User: The target is a BRO-N domain-containing protein from Staphylococcus, possibly just one domain of it: MIKQIFNDKEIRFIEKEDEYWAVAGDVAKVLGYSHTPHMTRLLDESEKAVHNVVTVKGKQNAVIILEIGIYEAIWNSRRDEAQEF
The starting binder is an antibody Fv: VH: QVQLVQSGAEVKKPGSSVKVSCKASGYTSTRQLINWVRQAPGQGLEWMGRVMPYSGGADYAEKFKKRVTITADKSTSTAYMELSSLRSEDTAVYYCARYDLSSKKAAYWGQGTLVTVSS VL: EIVLTQSPDFQSVTPKEKVTITCSANSAVVFLYWYQQKPDQSPKLWVHGATKLESGVPSRFSGSGSGTDFTLTINSLEAEDAATYYCHHSDFLTSTFGGGTKVEIK

Co-folded model of the target and the binder:
Amino acid sequence: MIKQIFNDKEIRFIEKEDEYWAVAGDVAKVLGYSHTPHMTRLLDESEKAVHNVVTVKGKQNAVIILEIGIYEAIWNSRRDEAQEF
Amino acid sequence: QVQLVQSGAEVKKPGSSVKVSCKASGYTSTRQLINWVRQAPGQGLEWMGRVMPYSGGADYAEKFKKRVTITADKSTSTAYMELSSLRSEDTAVYYCARYDLSSKKAAYWGQGTLVTVSS
Amino acid sequence: EIVLTQSPDFQSVTPKEKVTITCSANSAVVFLYWYQQKPDQSPKLWVHGATKLESGVPSRFSGSGSGTDFTLTINSLEAEDAATYYCHHSDFLTSTFGGGTKVEIK
């Protein structure tokens, strides 16, 4: 798992099947979505999955998205939030 | 096989604009980004920006964002890079490269377009 | 802003000797690539995912590293390996190249 910082916010990346996936909640925070499902429901099913992620509260299932899903989330939110990327 | 074919070399005067095209032939996925990269003589590679032809969204390197416009026409599988207010330091070979979001690699590059800016 | 620093800028190496090229990022990067470029040619993708050789790349090449420090190694230099090598990072925010490393046959 690799962590990258964007505008003082962290995005967690997970390697799965030779691909890097981002934790959707982290991306949603960077992009300014109030609820992660508002971001992810616009994404194709092939671009998202559920993954068991270790958090400060223990292991939890979280939605993860492919890099293409991040680009699509940016363009779907192309208003004010996308400019801060 | 995918092939990226760029428009031909151009000679331009300072202050003018140039628009370079990049046409994809062969198999084309809608899940791709077209990157624009330039290389001044004897220098390294410099990323300028990219477009996602599927959605039309574009990003730019900060250095170029006031002077570059990158677009795509998915009906012709062609991407365009327009650089305005040309200066002599914009003399370079301009490349397009296709980044495939599924494979996470830019394996396909155009042949390059030499743009020469001189008085 | 991600900055990739390659080292060395240039090396002249005796045939069959080992070549080591480093790429250091100023902060952790996920997507790292290596390109080979010969004079008057387009860059060729050589390594993706920091470690995965492209089809047709000789097995004497290897990529290693993660996070901030990455290495491209040529185990035993051949004449056809003389080229400039670039590391490249690209994600949804940024795309940047290292400054390049020119490798010549001594």
Where do they meet?

Expert: The antibody covers hydrophobic residues on the target's strands (F6, I11, F13) and helices (I68, I70, Y71, I74, W75), along with charged ones such as E47, E67, E72 and R78. H: and L: mark the heavy and light chains, target residues have no prefix, and numbering is sequential along each chain. All structures and binding outcomes here are computed, not measured.

User: What does L:A28->S do in the first trial?

Expert: It ranks about the same, so the starting design remains the current lead. This CDR-L1 alanine only grazes I2, K3 and Q4, and serine's hydroxyl finds no steady partner on the target.

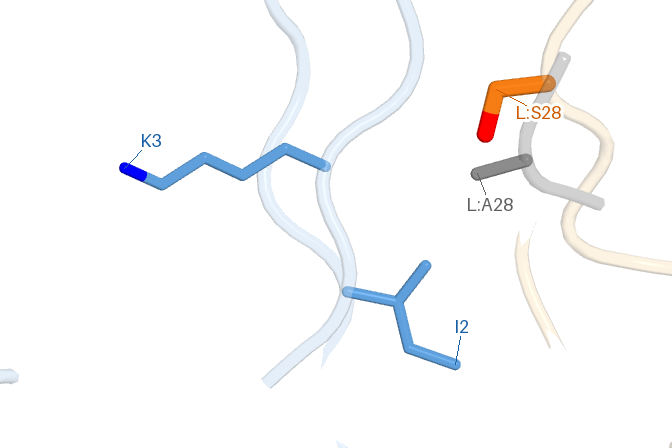
L:A28->S near I2 and K3, with the old side chain gray, the new one orange and target residues blue. Only one of the repeated predictions is pictured each time, with dashes for its possible hydrogen bonds; only those that persist from model to model count as bonds in the text.

User: And H:Y99->N, in CDR-H3?

Expert: Predicted binding is essentially unchanged, and tyrosine stays. Asparagine gives up the packing and hydrogen bond with E67, and the L:F92 backbone loses its bond to Y71, suggesting that these contacts add little.

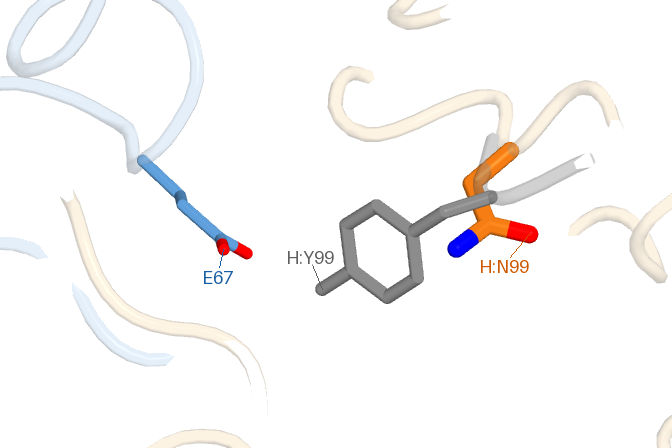
H:Y99->N beside E67.

User: What about H:Y54->F?

Expert: It ranks level with the current lead and is dropped. Removing this CDR-H2 hydroxyl ends a faint contact with E72. Elsewhere, a salt bridge forms between H:K104 and E19 while that between L:K52 and D18 breaks.

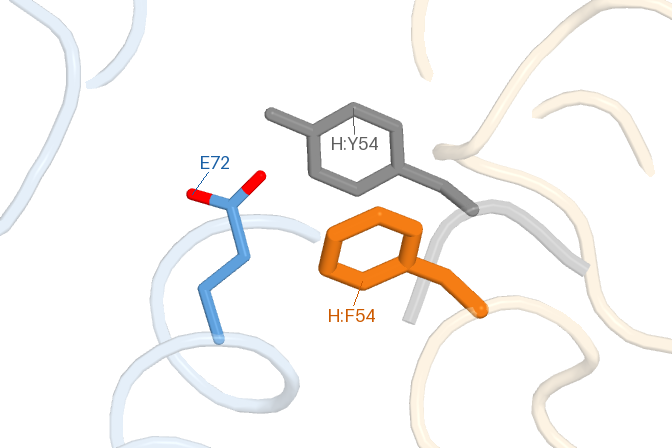
H:Y54->F near E72.

User: How does H:R31->K fare?

Expert: It is predicted to bind more tightly and becomes the current lead. Either residue in CDR-H1 forms salt bridges with E47 and E72 and rests against I68. H:K104 gains a bridge to E19 and L:F92 loses its backbone bond to Y71, so the contacts offer no clear explanation.

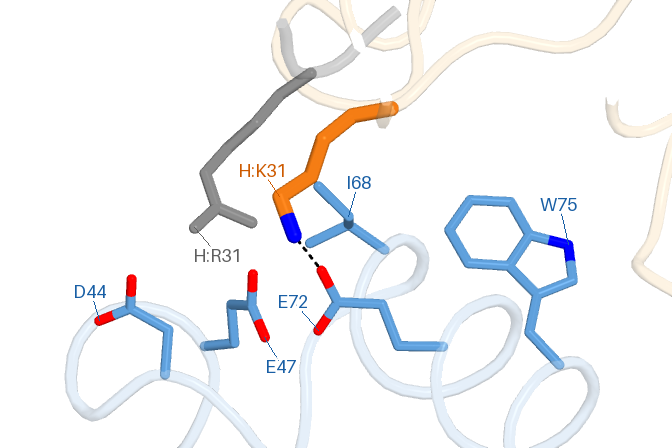
H:R31->K among D44, E47, I68, E72 and W75.

User: What if H:L33->Q, H:L101->S and L:H89->R come together?

Expert: The combination underperforms in silico and is discarded. H:L33 in CDR-H1 and H:L101 in CDR-H3 both lie against Y71, the latter also against I68, and their polar replacements surrender most of that contact. In CDR-L3, L:R89 loses histidine's light touch on Q4, and hydrogen bonds from L:V30 and L:D91 to Q4 also disappear. Lost hydrophobic cover is a plausible cause, but no change is isolated.

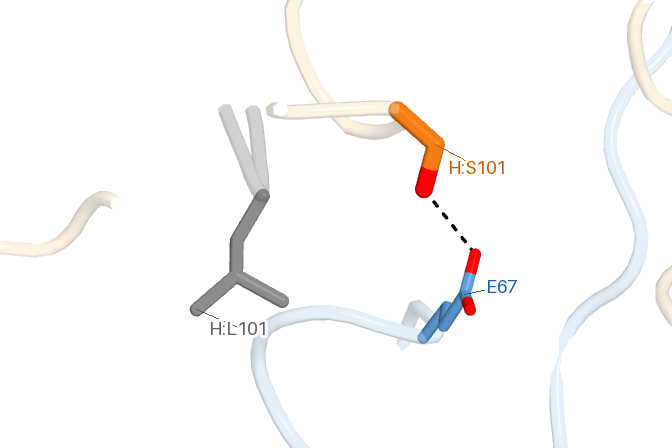
H:L101->S near E67, with the old binder laid onto the new pose.

User: What happens with L:V29->I?

Expert: This ranks better and is carried forward. Both CDR-L1 side chains merely brush I2 and Q4, but L:F92 recovers its backbone bond to Y71. The extra bulk may help indirectly by settling the light-chain loops.

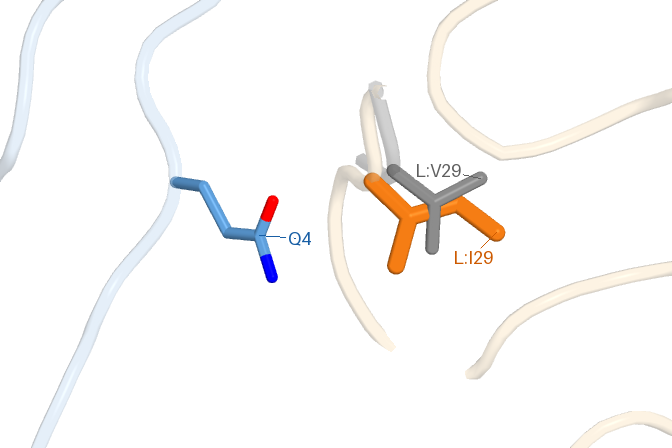
L:V29->I next to Q4.

User: And H:K105->G?

Expert: It makes no appreciable difference in silico, so lysine remains. Neither residue holds a target contact from this CDR-H3 position. Elsewhere, L:I29 settles against Q4 and H:Y99 loses its hydrogen bond to E67.

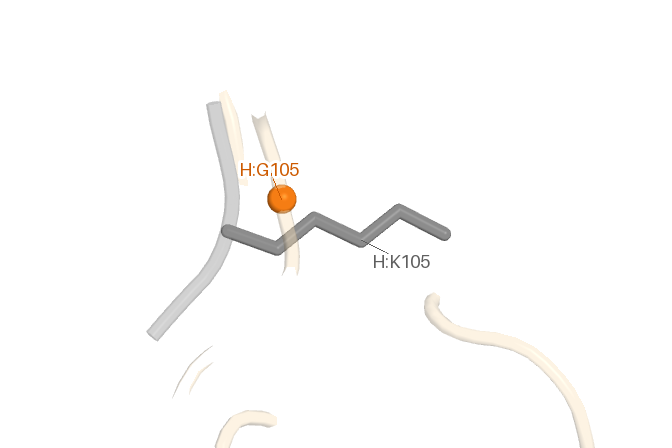
H:K105->G, with no target residue close enough to draw.

User: What does the trial of H:Y99->R show?

Expert: The change is predicted to improve binding and joins the current lead. A salt bridge to E67 replaces tyrosine's hydrogen bond, and H:K104 comes to rest on E19. Since asparagine lost the E67 contact at no evident cost, the benefit probably comes from pairing opposite charges.

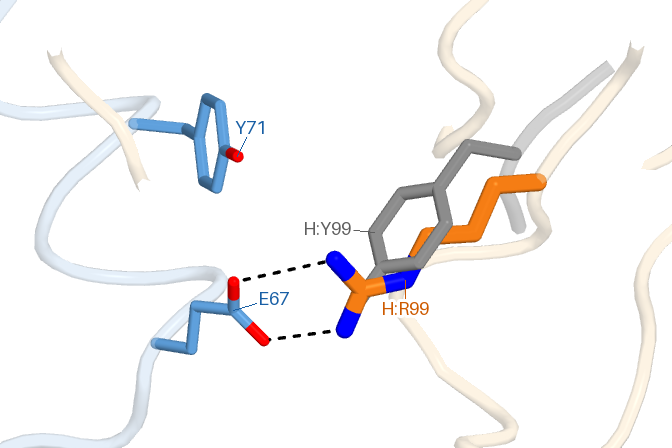
H:Y99->R with E67 and Y71.

User: How about H:R50->Y, in CDR-H2?

Expert: That variant is predicted to bind more weakly, so arginine stays. Arginine only skims Y71 in the current lead, whereas tyrosine presses against it and hydrogen-bonds to W75. These added contacts do not explain the result, though the loss of H:K104's salt bridge to E19 may contribute.

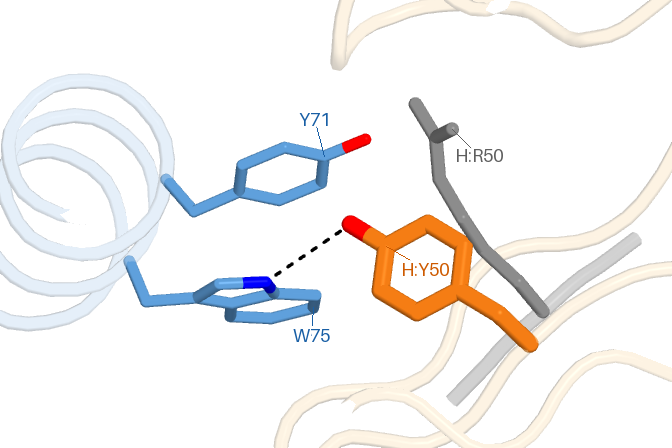
H:R50->Y beside Y71 and W75.

User: And H:G57->M, in the same loop?

Expert: It ranks about the same and is not adopted in this trial. Methionine reaches W75 and R78 where glycine has no stable contact, and H:R50 gains a hydrogen bond to Y71. A larger interface does not automatically mean tighter predicted binding.

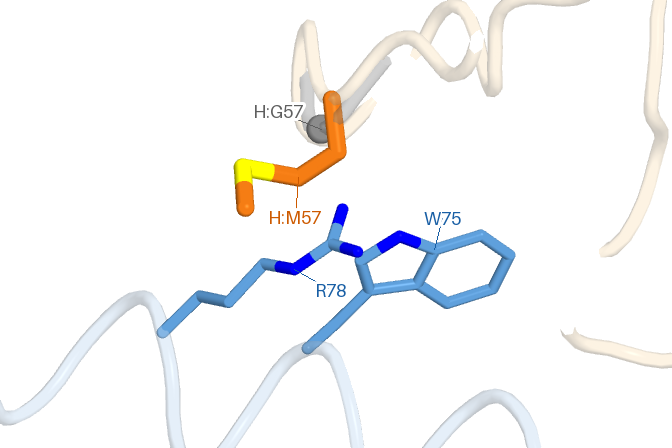
H:G57->M near W75 and R78.

User: What comes of H:D59->W?

Expert: Predicted binding holds steady, and aspartate is retained. This CDR-H2 position trades a salt bridge with R78 for hydrophobic contact with I74, and the two may roughly cancel.

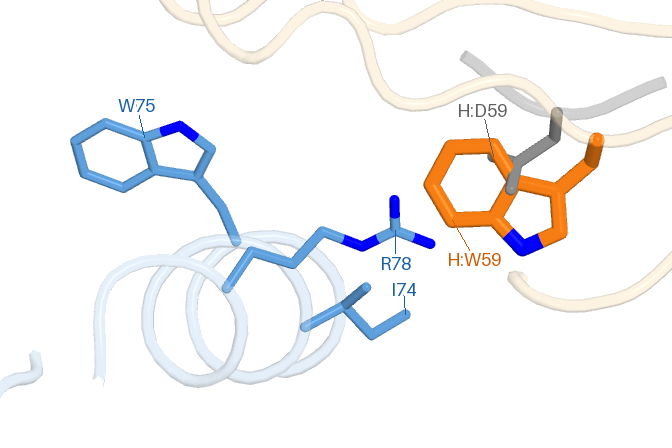
H:D59->W with I74, W75 and R78.

User: What about combining H:M52->Y, L:F31->K and L:F92->M?

Expert: Together they rank far worse and are rejected. In CDR-H2, H:Y52 meets Y71 and R78 where methionine meets W75. In CDR-L1, L:K31 gains a salt bridge to E67 but abandons F13. In CDR-L3, L:M92 loses I11 and Y71 while reaching the target's V30 and L31. Removing the aromatic rings from a hydrophobic surface may be the cost, although the blame cannot be divided.

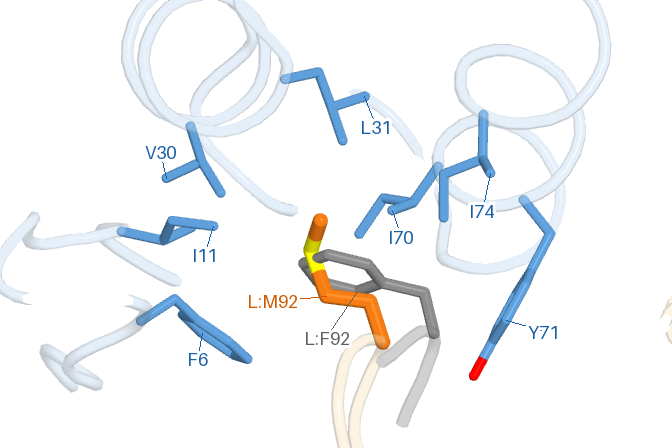
L:F92->M among the target's F6, I11, V30, L31, I70, Y71 and I74.

User: And L:F92->L alone?

Expert: It is predicted to impair binding, so phenylalanine stays. Leucine keeps F6, I11, I70 and I74 and adds the target's L31, but loses Y71. Polar contacts rearrange too, with L:D91 losing its backbone bond to Y71. The pocket seems to prefer a broad aromatic ring, consistent with methionine also missing Y71.

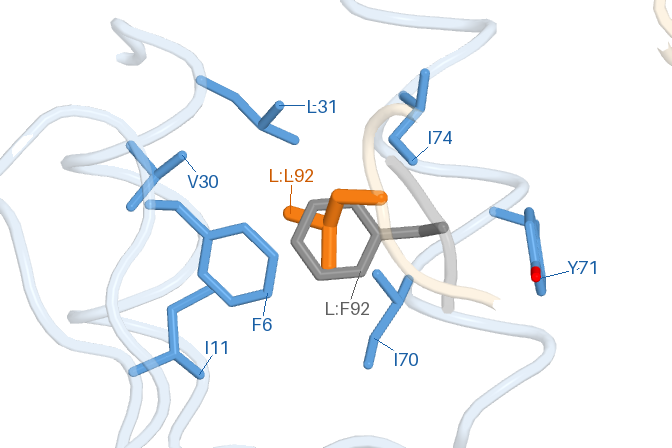
L:F92->L among the target's F6, I11, V30, L31, I70, Y71 and I74.

User: How does H:L101->R do?

Expert: It underperforms by a wide margin in silico and is dropped. Arginine keeps leucine's contact with I68 but not with Y71, and the salt bridges from H:D59 to R78, H:R99 to E67 and H:K104 to E19 vanish. Despite the acidic residues nearby, this spot appears to need a nonpolar side chain.

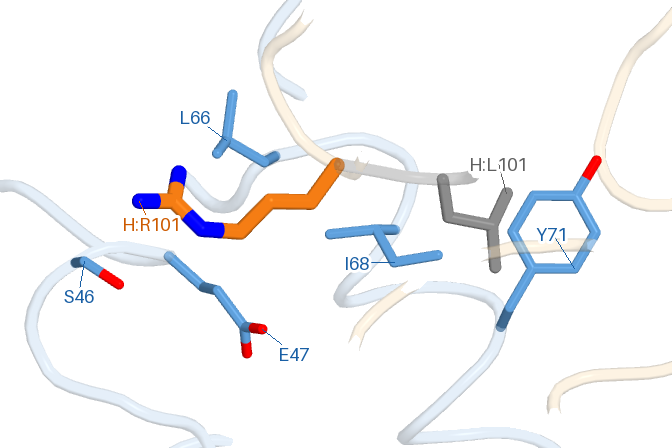
H:L101->R with the target's S46, E47, L66, I68 and Y71.

User: What of H:S55->A, H:G57->M and L:L32->F together?

Expert: This design outperforms the current lead in silico and replaces it. In CDR-H2, H:A55 lies against W75 as serine does, while H:M57 adds contact with I74, W75 and R78. H:R50 also engages Y71 more closely. Neither L:L32 nor L:F32 in CDR-L1 has a steady target contact. Methionine alone is neutral, so one or both companions seem to matter, perhaps through better nonpolar cover of W75 or altered loop support.

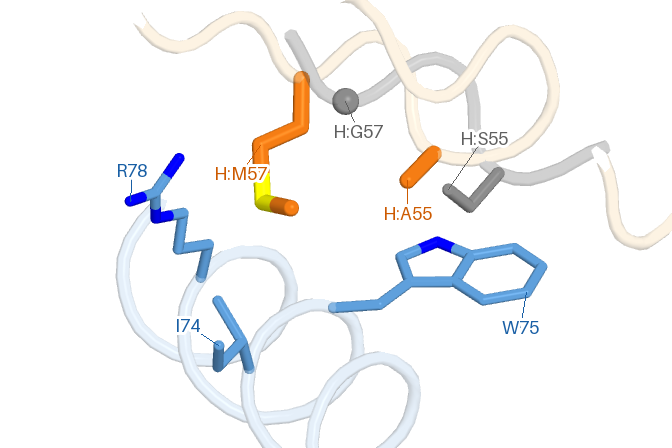
H:G57->M and H:S55->A near I74, W75 and R78.

User: And H:K104->S?

Expert: The ranking hardly moves, and lysine is kept. Serine loses this CDR-H3 position's contact with E19, which suggests that the contact is dispensable here.

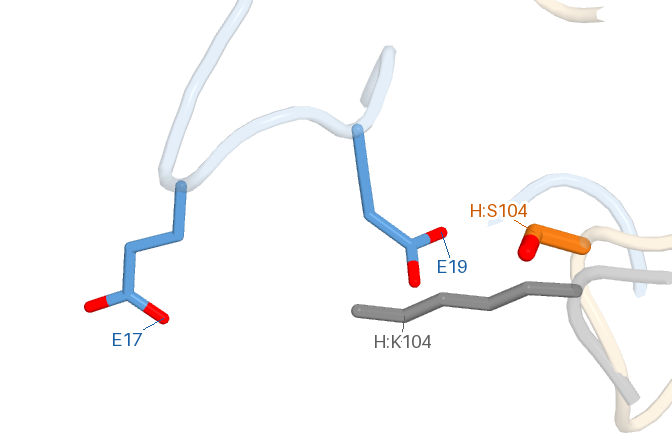
H:K104->S near E17 and E19.

User: What happens with H:R50->F, H:D59->N and L:F31->L?

Expert: The variant is predicted to bind far more weakly, and the current lead stands. H:F50 cannot make arginine's hydrogen bond and scarcely reaches Y71, H:N59 loses the salt bridge to R78, and L:L31 keeps E67 but loses F13. L:D91 also loses its bonds to Q4 and Y71. No single cause is isolated, though every trial replacing H:R50 or L:F31 ranks worse.

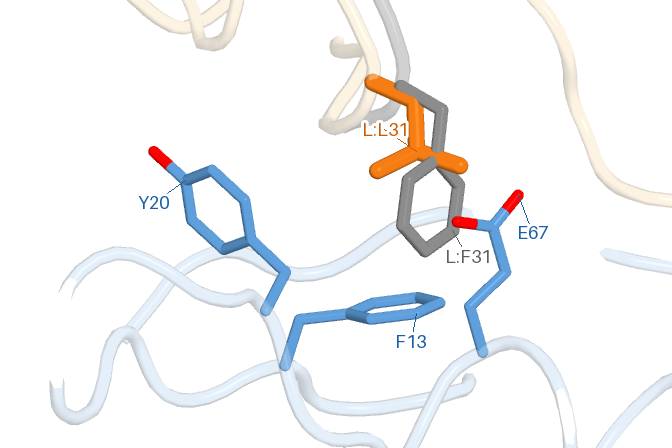
L:F31->L beside F13, Y20 and E67.

User: Which design ranks best overall?

Expert: The one carrying H:R31->K, H:S55->A, H:G57->M, H:Y99->R, L:V29->I and L:L32->F. It ranks far better than the start, and its interface is predicted with confidence.
Its sequence is: VH: QVQLVQSGAEVKKPGSSVKVSCKASGYTSTKQLINWVRQAPGQGLEWMGRVMPYAGMADYAEKFKKRVTITADKSTSTAYMELSSLRSEDTAVYYCARRDLSSKKAAYWGQGTLVTVSS VL: EIVLTQSPDFQSVTPKEKVTITCSANSAIVFFYWYQQKPDQSPKLWVHGATKLESGVPSRFSGSGSGTDFTLTINSLEAEDAATYYCHHSDFLTSTFGGGTKVEIK

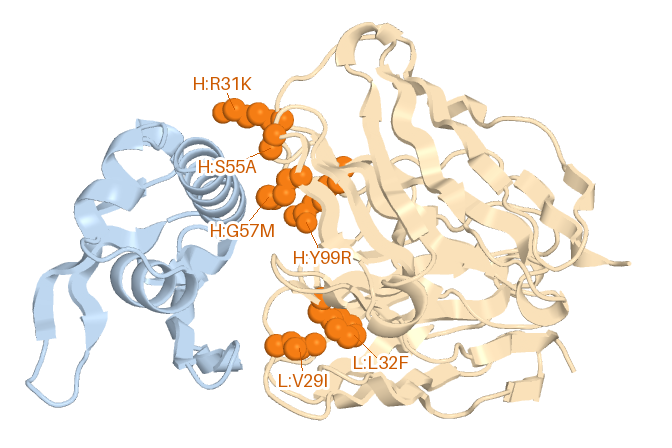
The final complex, with the target pale blue, the binder pale orange and side chains that differ from the start as orange spheres.

User: So what does this target want from a binder?

Expert: The predictions favor a hydrophobic center around Y71, with an aromatic ring at L:F92 and a nonpolar side chain at H:L101. H:L33 and H:M52 against Y71, L:F31 against F13, and H:A55 and H:M57 over W75 fit that picture, though their support comes from combined changes. L:I29 is preferred to valine, probably for indirect reasons.

Around that center, they favor complementary polar groups: H:K31 facing D44, E47 and E72, H:R99 paired with E67, and H:R50 hydrogen-bonded to Y71. L:A28, H:Y54, H:D59, H:K104 and H:K105 each tolerate the single change tried.

They disfavor arginine in place of H:L101, leucine in place of L:F92 and an aromatic ring in place of H:R50, even when the substitution brings new contacts.